Fitting an antibody to a Cutibacterium L,D-transpeptidase domain

How does a binder cover exposed aromatic and aliphatic side chains while also satisfying the charges and backbone groups that lie between them? That is the problem posed by this site, a stretch made mostly of strands and loops on an L,D-TPase catalytic domain-containing protein from Cutibacterium. The binder is an antibody Fv. All structures here are computed, and every effect on binding comes from a calculation rather than a measurement.

Target sequence: MKGAKVACASKADRKLRYMENGKVIAEFDARFGAPGTQTRNGVFKVYMKHQNHYSTIYHVTMPYAMFFDGGEAIHYSADFARYGWAHGSGGCINVRDMNAARWLWNKIPVGTKVVVY

Starting antibody: VH: QVQLVESGGGVVRPGRSLRLSCAASGFDFSFRTLNWVRQAPGKGLEWVAYIGPMSNSIYYRDSVKGRFTISRDDSKNTLYLQMNSLRTEDTAVYYCARGDWDGFPGFIDANLKDVWGLGTTVTVSS VL: DIVMTQSPLSLSVTPGEPASISCRSSQSLLAVYGANLLDWYLQKPGHSPQLLIYLASNRFSGVPDRFSGSGSGTEYTLKISRVEAEDVGVYYCMQFLNRLYTFGQGTKLEIK

Predicted starting complex, target first:
Amino acid sequence: MKGAKVACASKADRKLRYMENGKVIAEFDARFGAPGTQTRNGVFKVYMKHQNHYSTIYHVTMPYAMFFDGGEAIHYSADFARYGWAHGSGGCINVRDMNAARWLWNKIPVGTKVVVY
Amino acid sequence: QVQLVESGGGVVRPGRSLRLSCAASGFDFSFRTLNWVRQAPGKGLEWVAYIGPMSNSIYYRDSVKGRFTISRDDSKNTLYLQMNSLRTEDTAVYYCARGDWDGFPGFIDANLKDVWGLGTTVTVSS
Amino acid sequence: DIVMTQSPLSLSVTPGEPASISCRSSQSLLAVYGANLLDWYLQKPGHSPQLLIYLASNRFSGVPDRFSGSGSGTEYTLKISRVEAEDVGVYYCMQFLNRLYTFGQGTKLEIK
């Protein structure tokens, strides 16, 4: 079982870590759901990827979306890039560096484990 | 034709089990969130259970947790509800409903909640 | 659990007159970017529920413009400007903030 890929999202650390075989390969700043729409803790799998997705609930684009829990995805957020942790997301895990989000999107196939804690 | 068809309802005694099925056609079942919603005779709508794509997330109303199990078989485009330890208060018409949260491509969340089955009746009585 | 409370529970309306149904939530349904995570459904006699209004104020496709939704936070209203015979049924609000969906009790609309 070579190259076991996991995306680990720490709400306390405000980090998203891409791991292979238990080793951290890359680490990104992450923003999570605001109070009332908190990102759910748990173990999930990426079930769908969209290079440029549009959220009809929040009227925002979601570049490099990697969906893991219903309509919740890991994606680049221009709002997070501009405002940092001034506020949260609607439940998605945001990355604030577009190049980082693209890099991760290209590394993670459908079925990749996503651990949120 | 987008369609959801429930089956498996019936009359049973308290403490027994039933398994409901919901057969889907006319859409890509594997990418959708799915729900069971029930309606007791003469009463309002009551959400029962939710299941996301790949069975990634599963939620139950408190009153059925531990007794009911929602599942899906994407190869058969079928949603299930295993109902154990049935009680008289579980008597209802059970609907399956297609939903999605925050839109897949080409869908508004509201559109995704417009597909309901016709329901299957479960009666739990002595 | 988020409790949804509708008022009135029953409404009898003369054809052509307005109707108003309110829905209160036990906590705010207002999410980021100004989204109100509340929908309205109609269940006509003998039918499955059908979506009327989504995200508090948007009419679903095919819904007549005499239906309108408003509100934010914990207070929401569905209005029918001129009730018609086809509007008979039970109206439900539903919150979807936390995936533990809850409906209001329902408001039965009848024609006088």

Numbering runs sequentially along each chain, and antibody residues are marked heavy or light. Each candidate is built on and compared with the current lead, initially the starting antibody.

1. What does heavy Phe104Tyr + Ile108Gly do in CDR-H3, where the phenylalanine grazes target His53 and the isoleucine has no lasting contact? Predicted affinity hardly changes, and the current lead stays. The tyrosine brushes target Met62 and Gly71, while the glycine finds no steady partner. Target Asp69 gains a hydrogen bond from heavy Tyr59 but loses its backbone bond to light Arg99, so the changes may cancel.

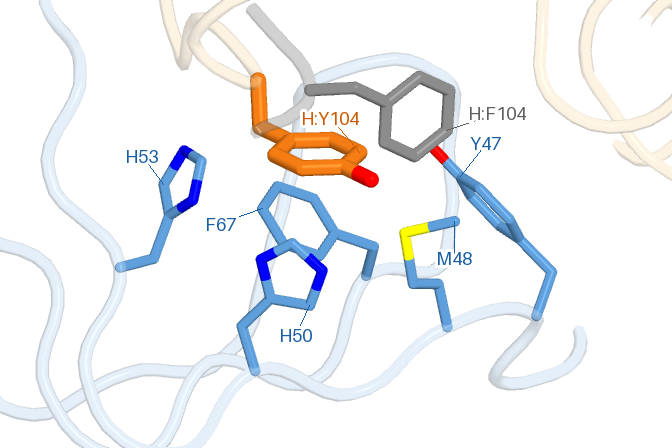
Heavy Phe104Tyr is shown with the old side chain gray, the new one orange, and target residues including His50, His53 and Phe67 blue. The close-ups each come from a single predicted structure, whose polar contacts are dashed; the text follows the consensus of the predictions, so the two can differ.

2. In CDR-H2, heavy Ser57 hydrogen-bonds to target Asp69, so what happens when heavy Ser57Arg offers that acid a positive charge? The modelled interaction gets much weaker. No reliable pose emerges, leaving the new contacts unknown. A plausible reading is that the space suits a short hydroxyl and cannot accommodate arginine, whatever its charge.

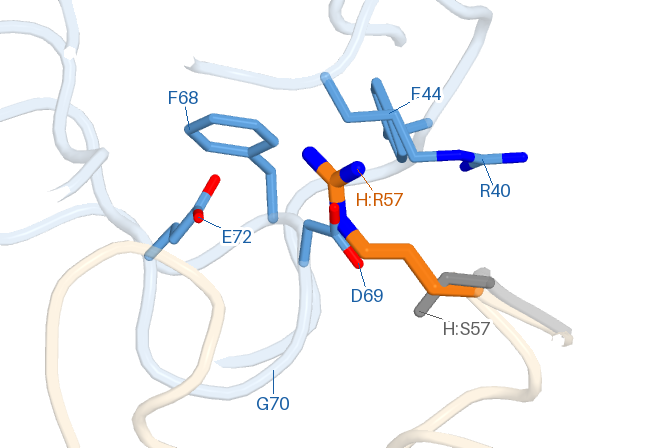
Heavy Ser57Arg is laid onto the earlier design's pose, with target Arg40, Asp69 and Glu72.

3. How does heavy Met54Gln fare, given that this CDR-H2 methionine lies against target Lys45 and Tyr47? Predicted affinity decreases sharply, and the antibody cannot be placed with confidence. Glutamine has a similar length but ends in a polar amide, probably a poor match for a tyrosine ring and the hydrocarbon stem of a lysine.

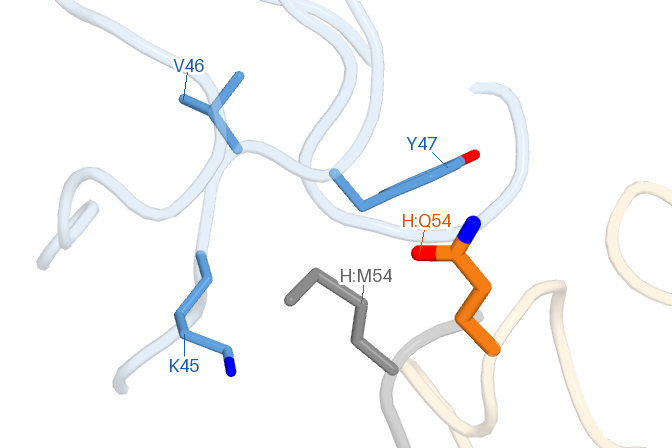
Heavy Met54Gln appears with target Lys45, Val46 and Tyr47.

4. Heavy Asp102 in CDR-H3 rests against target Ser55, Ile57 and Gly71, and light Val32 in CDR-L1 against target Tyr58 and Ser89. What follows from heavy Asp102His + light Val32Leu? The modelled interface deteriorates. The pose shifts, the histidine has no steady contact, and the leucine keeps only target Ser89. Light Arg99 also loses its salt bridge and hydrogen bond to target Asp69. The larger side chains may displace the antibody, though neither can be blamed alone.

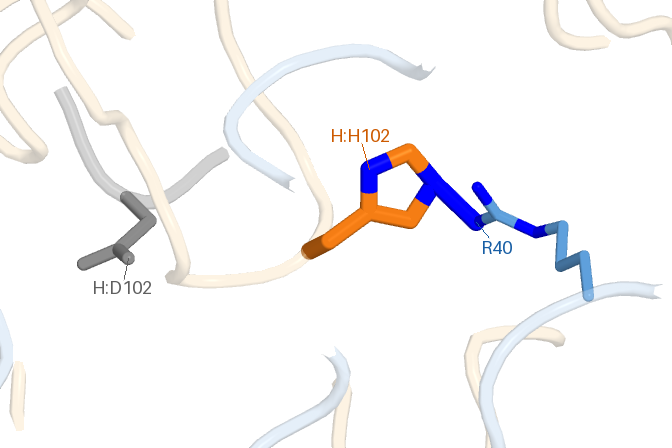
Heavy Asp102His is drawn with target Arg40, the old binder laid onto the new pose.

5. What if heavy Met54Gly removes the side chain that meets target Lys45 and Tyr47 altogether? The modelled interaction becomes far weaker, with no dependable pose. Since a polar side chain and a missing one give the same result, the likely common cause is the loss of methionine's nonpolar surface.

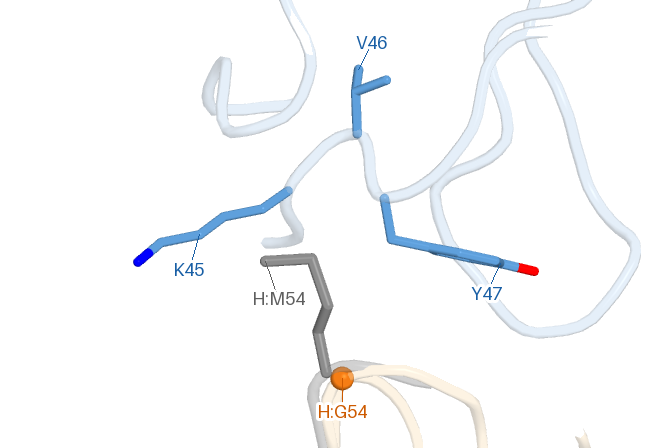
Heavy Met54Gly is shown beside target Lys45, Val46 and Tyr47.

6. The backbone of heavy Gly103 in CDR-H3 hydrogen-bonds to target His53, while light Arg99 in CDR-L3 forms a salt bridge with target Asp69 and bonds to its backbone. Where does heavy Gly103Gln + light Arg99Asn lead? To a large decrease in predicted affinity, and a pose too uncertain to read. Glutamine may crowd or reshape the loop, and asparagine lacks arginine's reach and charge. Either could be responsible.

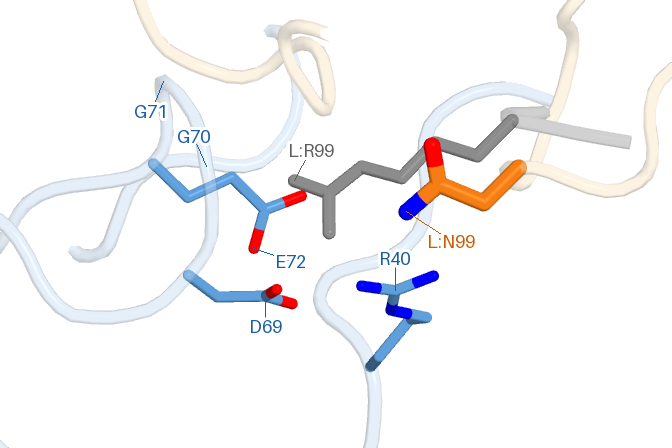
Light Arg99Asn appears with target Arg40, Asp69 and Glu72.

7. Heavy Pro53 in CDR-H2 touches target Tyr47, and light Ala35 in CDR-L1 touches target Tyr58. What comes of pairing ring with ring through heavy Pro53Tyr + light Ala35Tyr? The modelled interface deteriorates severely, and no trustworthy placement remains. Aromatic stacking needs room, which one or both positions may lack, and losing proline could also loosen its loop.

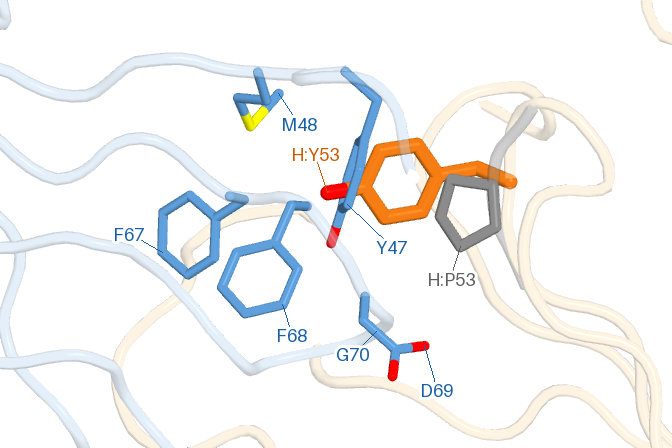
Heavy Pro53Tyr is laid onto the earlier design's pose, with target Tyr47, Met48 and Phe67.

8. What is the effect of heavy Ser57Leu + Asp102Gln, which replaces the serine bonded to target Asp69 and the aspartate against target Ser55, Ile57 and Gly71? Predicted affinity falls steeply, without a clear pose to inspect. Leucine, like arginine before it, adds bulk and removes the hydroxyl, which fits a need for a small polar residue at heavy position 57. The glutamine may contribute too.

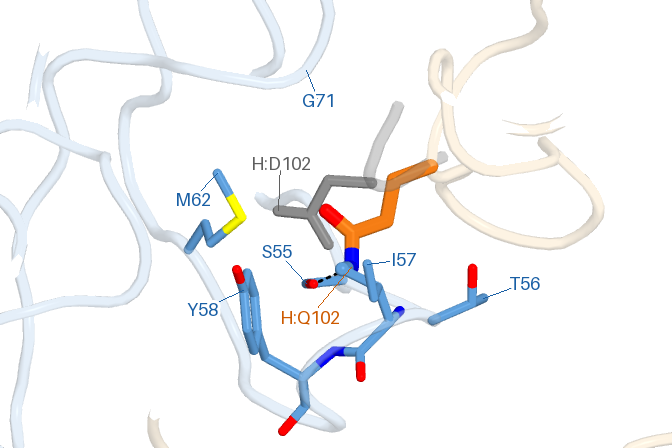
Heavy Asp102Gln is shown with target Ser55, Thr56, Ile57 and Gly71.

9. In CDR-H3, heavy Asp109 sits against the nonpolar target Ile57, so what does neutralizing it with heavy Asp109Gln do? The modelled interaction gets weaker. Glutamine leaves that isoleucine and only skims target Tyr58 and Gly71, although light Asn98 gains contact with target Gly36. The lost packing may outweigh any benefit of removing the charge.

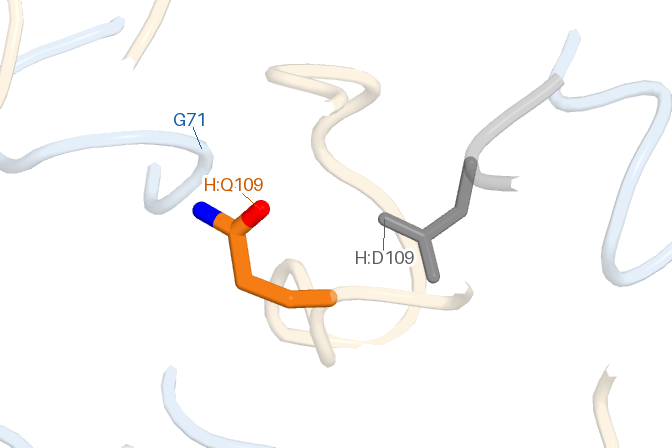
Heavy Asp109Gln is drawn with target Gly71, the old binder laid onto the new pose.

10. Heavy Phe31 in CDR-H1 leans on target Met48. How does the smaller, branched side chain of heavy Phe31Ile compare? Predicted affinity increases, and this candidate becomes the current lead. Isoleucine keeps target Met48 and also reaches target Tyr47, while light Val32 loses target Ser89. The compact shape probably fits this hydrophobic strand surface better than a flat ring.

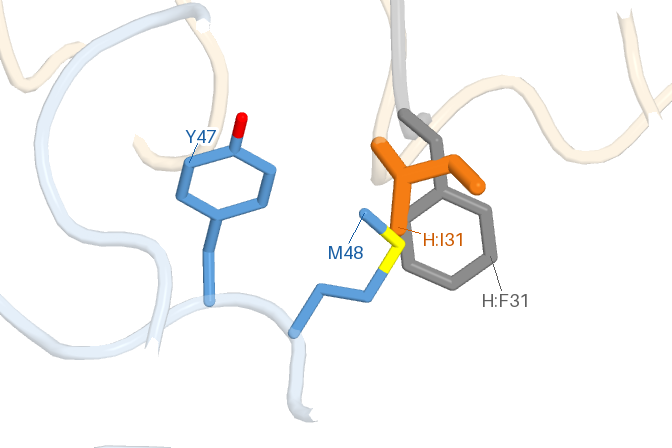
Heavy Phe31Ile appears beside target Tyr47 and Met48.

11. Neither heavy Gly52 in CDR-H2 nor heavy Ile108 in CDR-H3 touches the target consistently, so what results from heavy Gly52Thr + Ile108Gly? The modelled interface improves, and both replacements join the current lead. The threonine nestles against target Asp69 and hydrogen-bonds to it, while the new glycine grazes target Gly71. Heavy Asn56 gains contact with target Asp69, and heavy Trp101 with target His50. Heavy Tyr50 takes over from heavy Tyr59 in bonding to target Arg40, and light Arg99 loses its salt bridge to target Asp69. The threonine's hydroxyl is an attractive explanation, but neither replacement is tested alone.

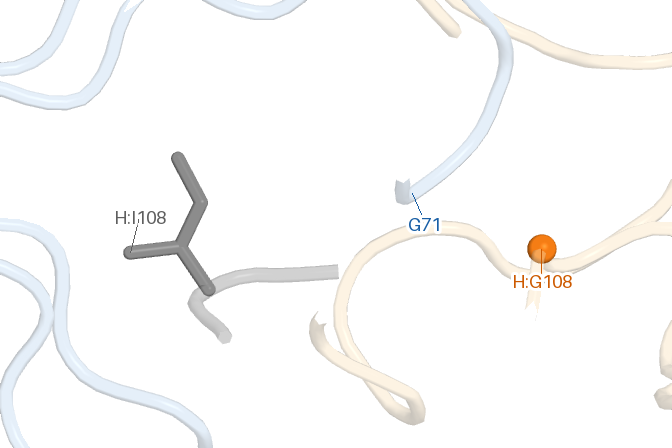
Heavy Ile108Gly is drawn with target Gly71, the old binder laid onto the new pose.

12. In the current lead, heavy Phe107 of CDR-H3 lies against target Thr37, Tyr58 and Gly90. What happens when heavy Phe107Gly deletes its ring? Predicted affinity stays about level, and the replacement is not kept. The glycine just brushes target Gly71, and heavy Pro105 loses target Met62. The contacts do not explain why these losses cost so little.

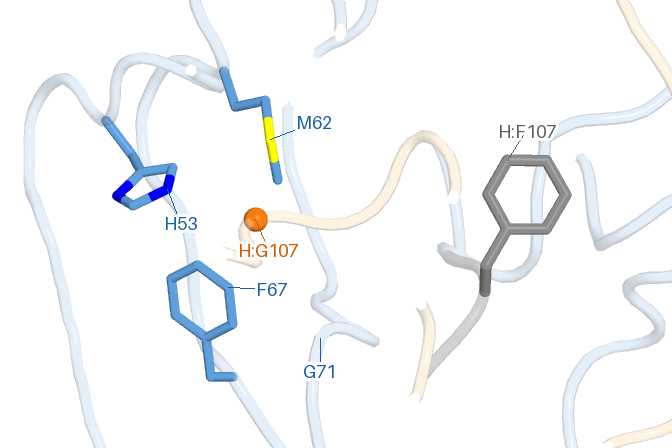
Heavy Phe107Gly is shown with target His53, Met62 and Gly71, the old binder laid onto the new pose.

13. What about heavy Pro105Phe, at the CDR-H3 proline that meets target Met62? The modelled interaction is essentially unchanged, so proline stays. The phenylalanine settles against target Tyr58 and Gly90 instead, apparently trading one contact patch for another of similar worth.

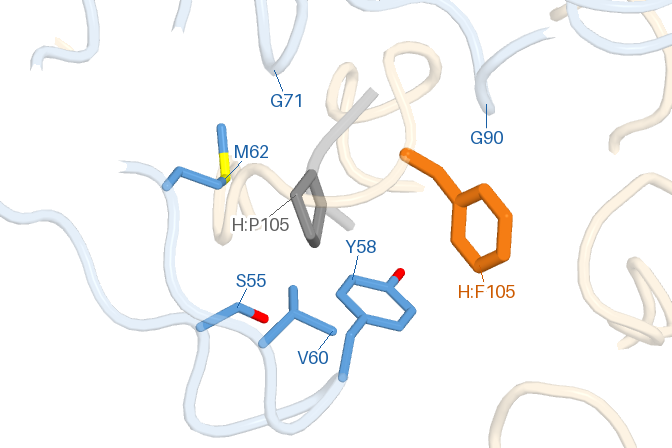
Heavy Pro105Phe appears with target Tyr58, Val60, Met62 and Gly90.

14. How does heavy Phe107Thr fare, putting a small polar residue in place of the ring against target Thr37, Tyr58 and Gly90? The modelled interface holds roughly steady, and the current lead stands. Threonine lightly touches the target stretch from His53 to Ile57. Heavy Tyr59 regains its bond to target Arg40, and light Tyr33 meets target Tyr58. Meanwhile heavy Asn56, heavy Pro105 and light Asn98 lose target Asp69, Met62 and Gly36, respectively. Together with the glycine result, this suggests a loop that can rearrange at little cost.

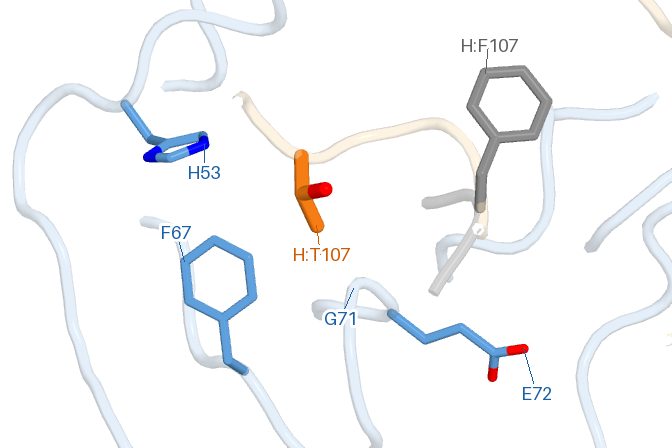
Heavy Phe107Thr is drawn with target His53, Phe67 and Gly71, the old binder laid onto the new pose.

15. What does heavy Asp100Leu + Ala110Asp do, moving a negative charge between CDR-H3 positions that have no steady target contact? Predicted affinity increases, and the pair is carried forward. The leucine lies against target Ile57 and the new aspartate against target Gly70. Covering an isoleucine with another aliphatic side chain plausibly helps, but the share of each replacement is unknown.

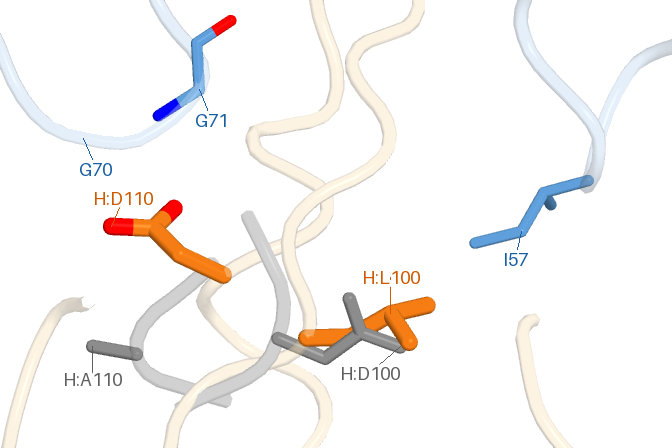
Heavy Asp100Leu + Ala110Asp is shown with target Ile57, Gly70 and Gly71.

Candidate 15 is the best overall, with a confidently modelled interface and far higher predicted affinity than the starting antibody. It carries heavy Phe31Ile + Gly52Thr + Asp100Leu + Ile108Gly + Ala110Asp and an unchanged light chain.

Final antibody: VH: QVQLVESGGGVVRPGRSLRLSCAASGFDFSIRTLNWVRQAPGKGLEWVAYITPMSNSIYYRDSVKGRFTISRDDSKNTLYLQMNSLRTEDTAVYYCARGLWDGFPGFGDDNLKDVWGLGTTVTVSS VL: DIVMTQSPLSLSVTPGEPASISCRSSQSLLAVYGANLLDWYLQKPGHSPQLLIYLASNRFSGVPDRFSGSGSGTEYTLKISRVEAEDVGVYYCMQFLNRLYTFGQGTKLEIK

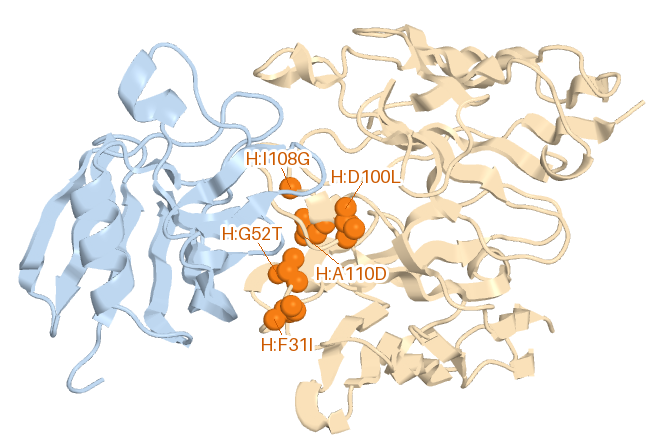
The whole final complex is shown with the target pale blue, the binder pale orange, and side chains that differ from the start as orange spheres.

What, then, does this target want? On the strand bearing target Lys45, Tyr47 and Met48, the predictions favor nonpolar side chains of moderate size: isoleucine at heavy 31 and methionine at heavy 54, with heavy Pro53 and Trp101 alongside in the final model. Around target Asp69 they favor short hydrogen-bond donors, serine at heavy 57 and threonine at heavy 52, while heavy Asn56 bonds to the nearby target backbone. Target Ile57 appears to welcome leucine at heavy 100. The support for that threonine and leucine comes only from pairs, with heavy Gly108 and Asp110 respectively.

The predictions argue against a polar or absent side chain at heavy 54, bulk at heavy 57 even with a complementary charge, and glutamine in place of heavy Asp109. Paired replacements also counsel caution about enlarging heavy Pro53, Asp102 or Gly103, enlarging light Val32 or Ala35, and shortening light Arg99. Heavy positions 104, 105 and 107 tolerate the replacements tried, although all touch the target in the final model, so a visible contact does not by itself show that a residue adds predicted affinity.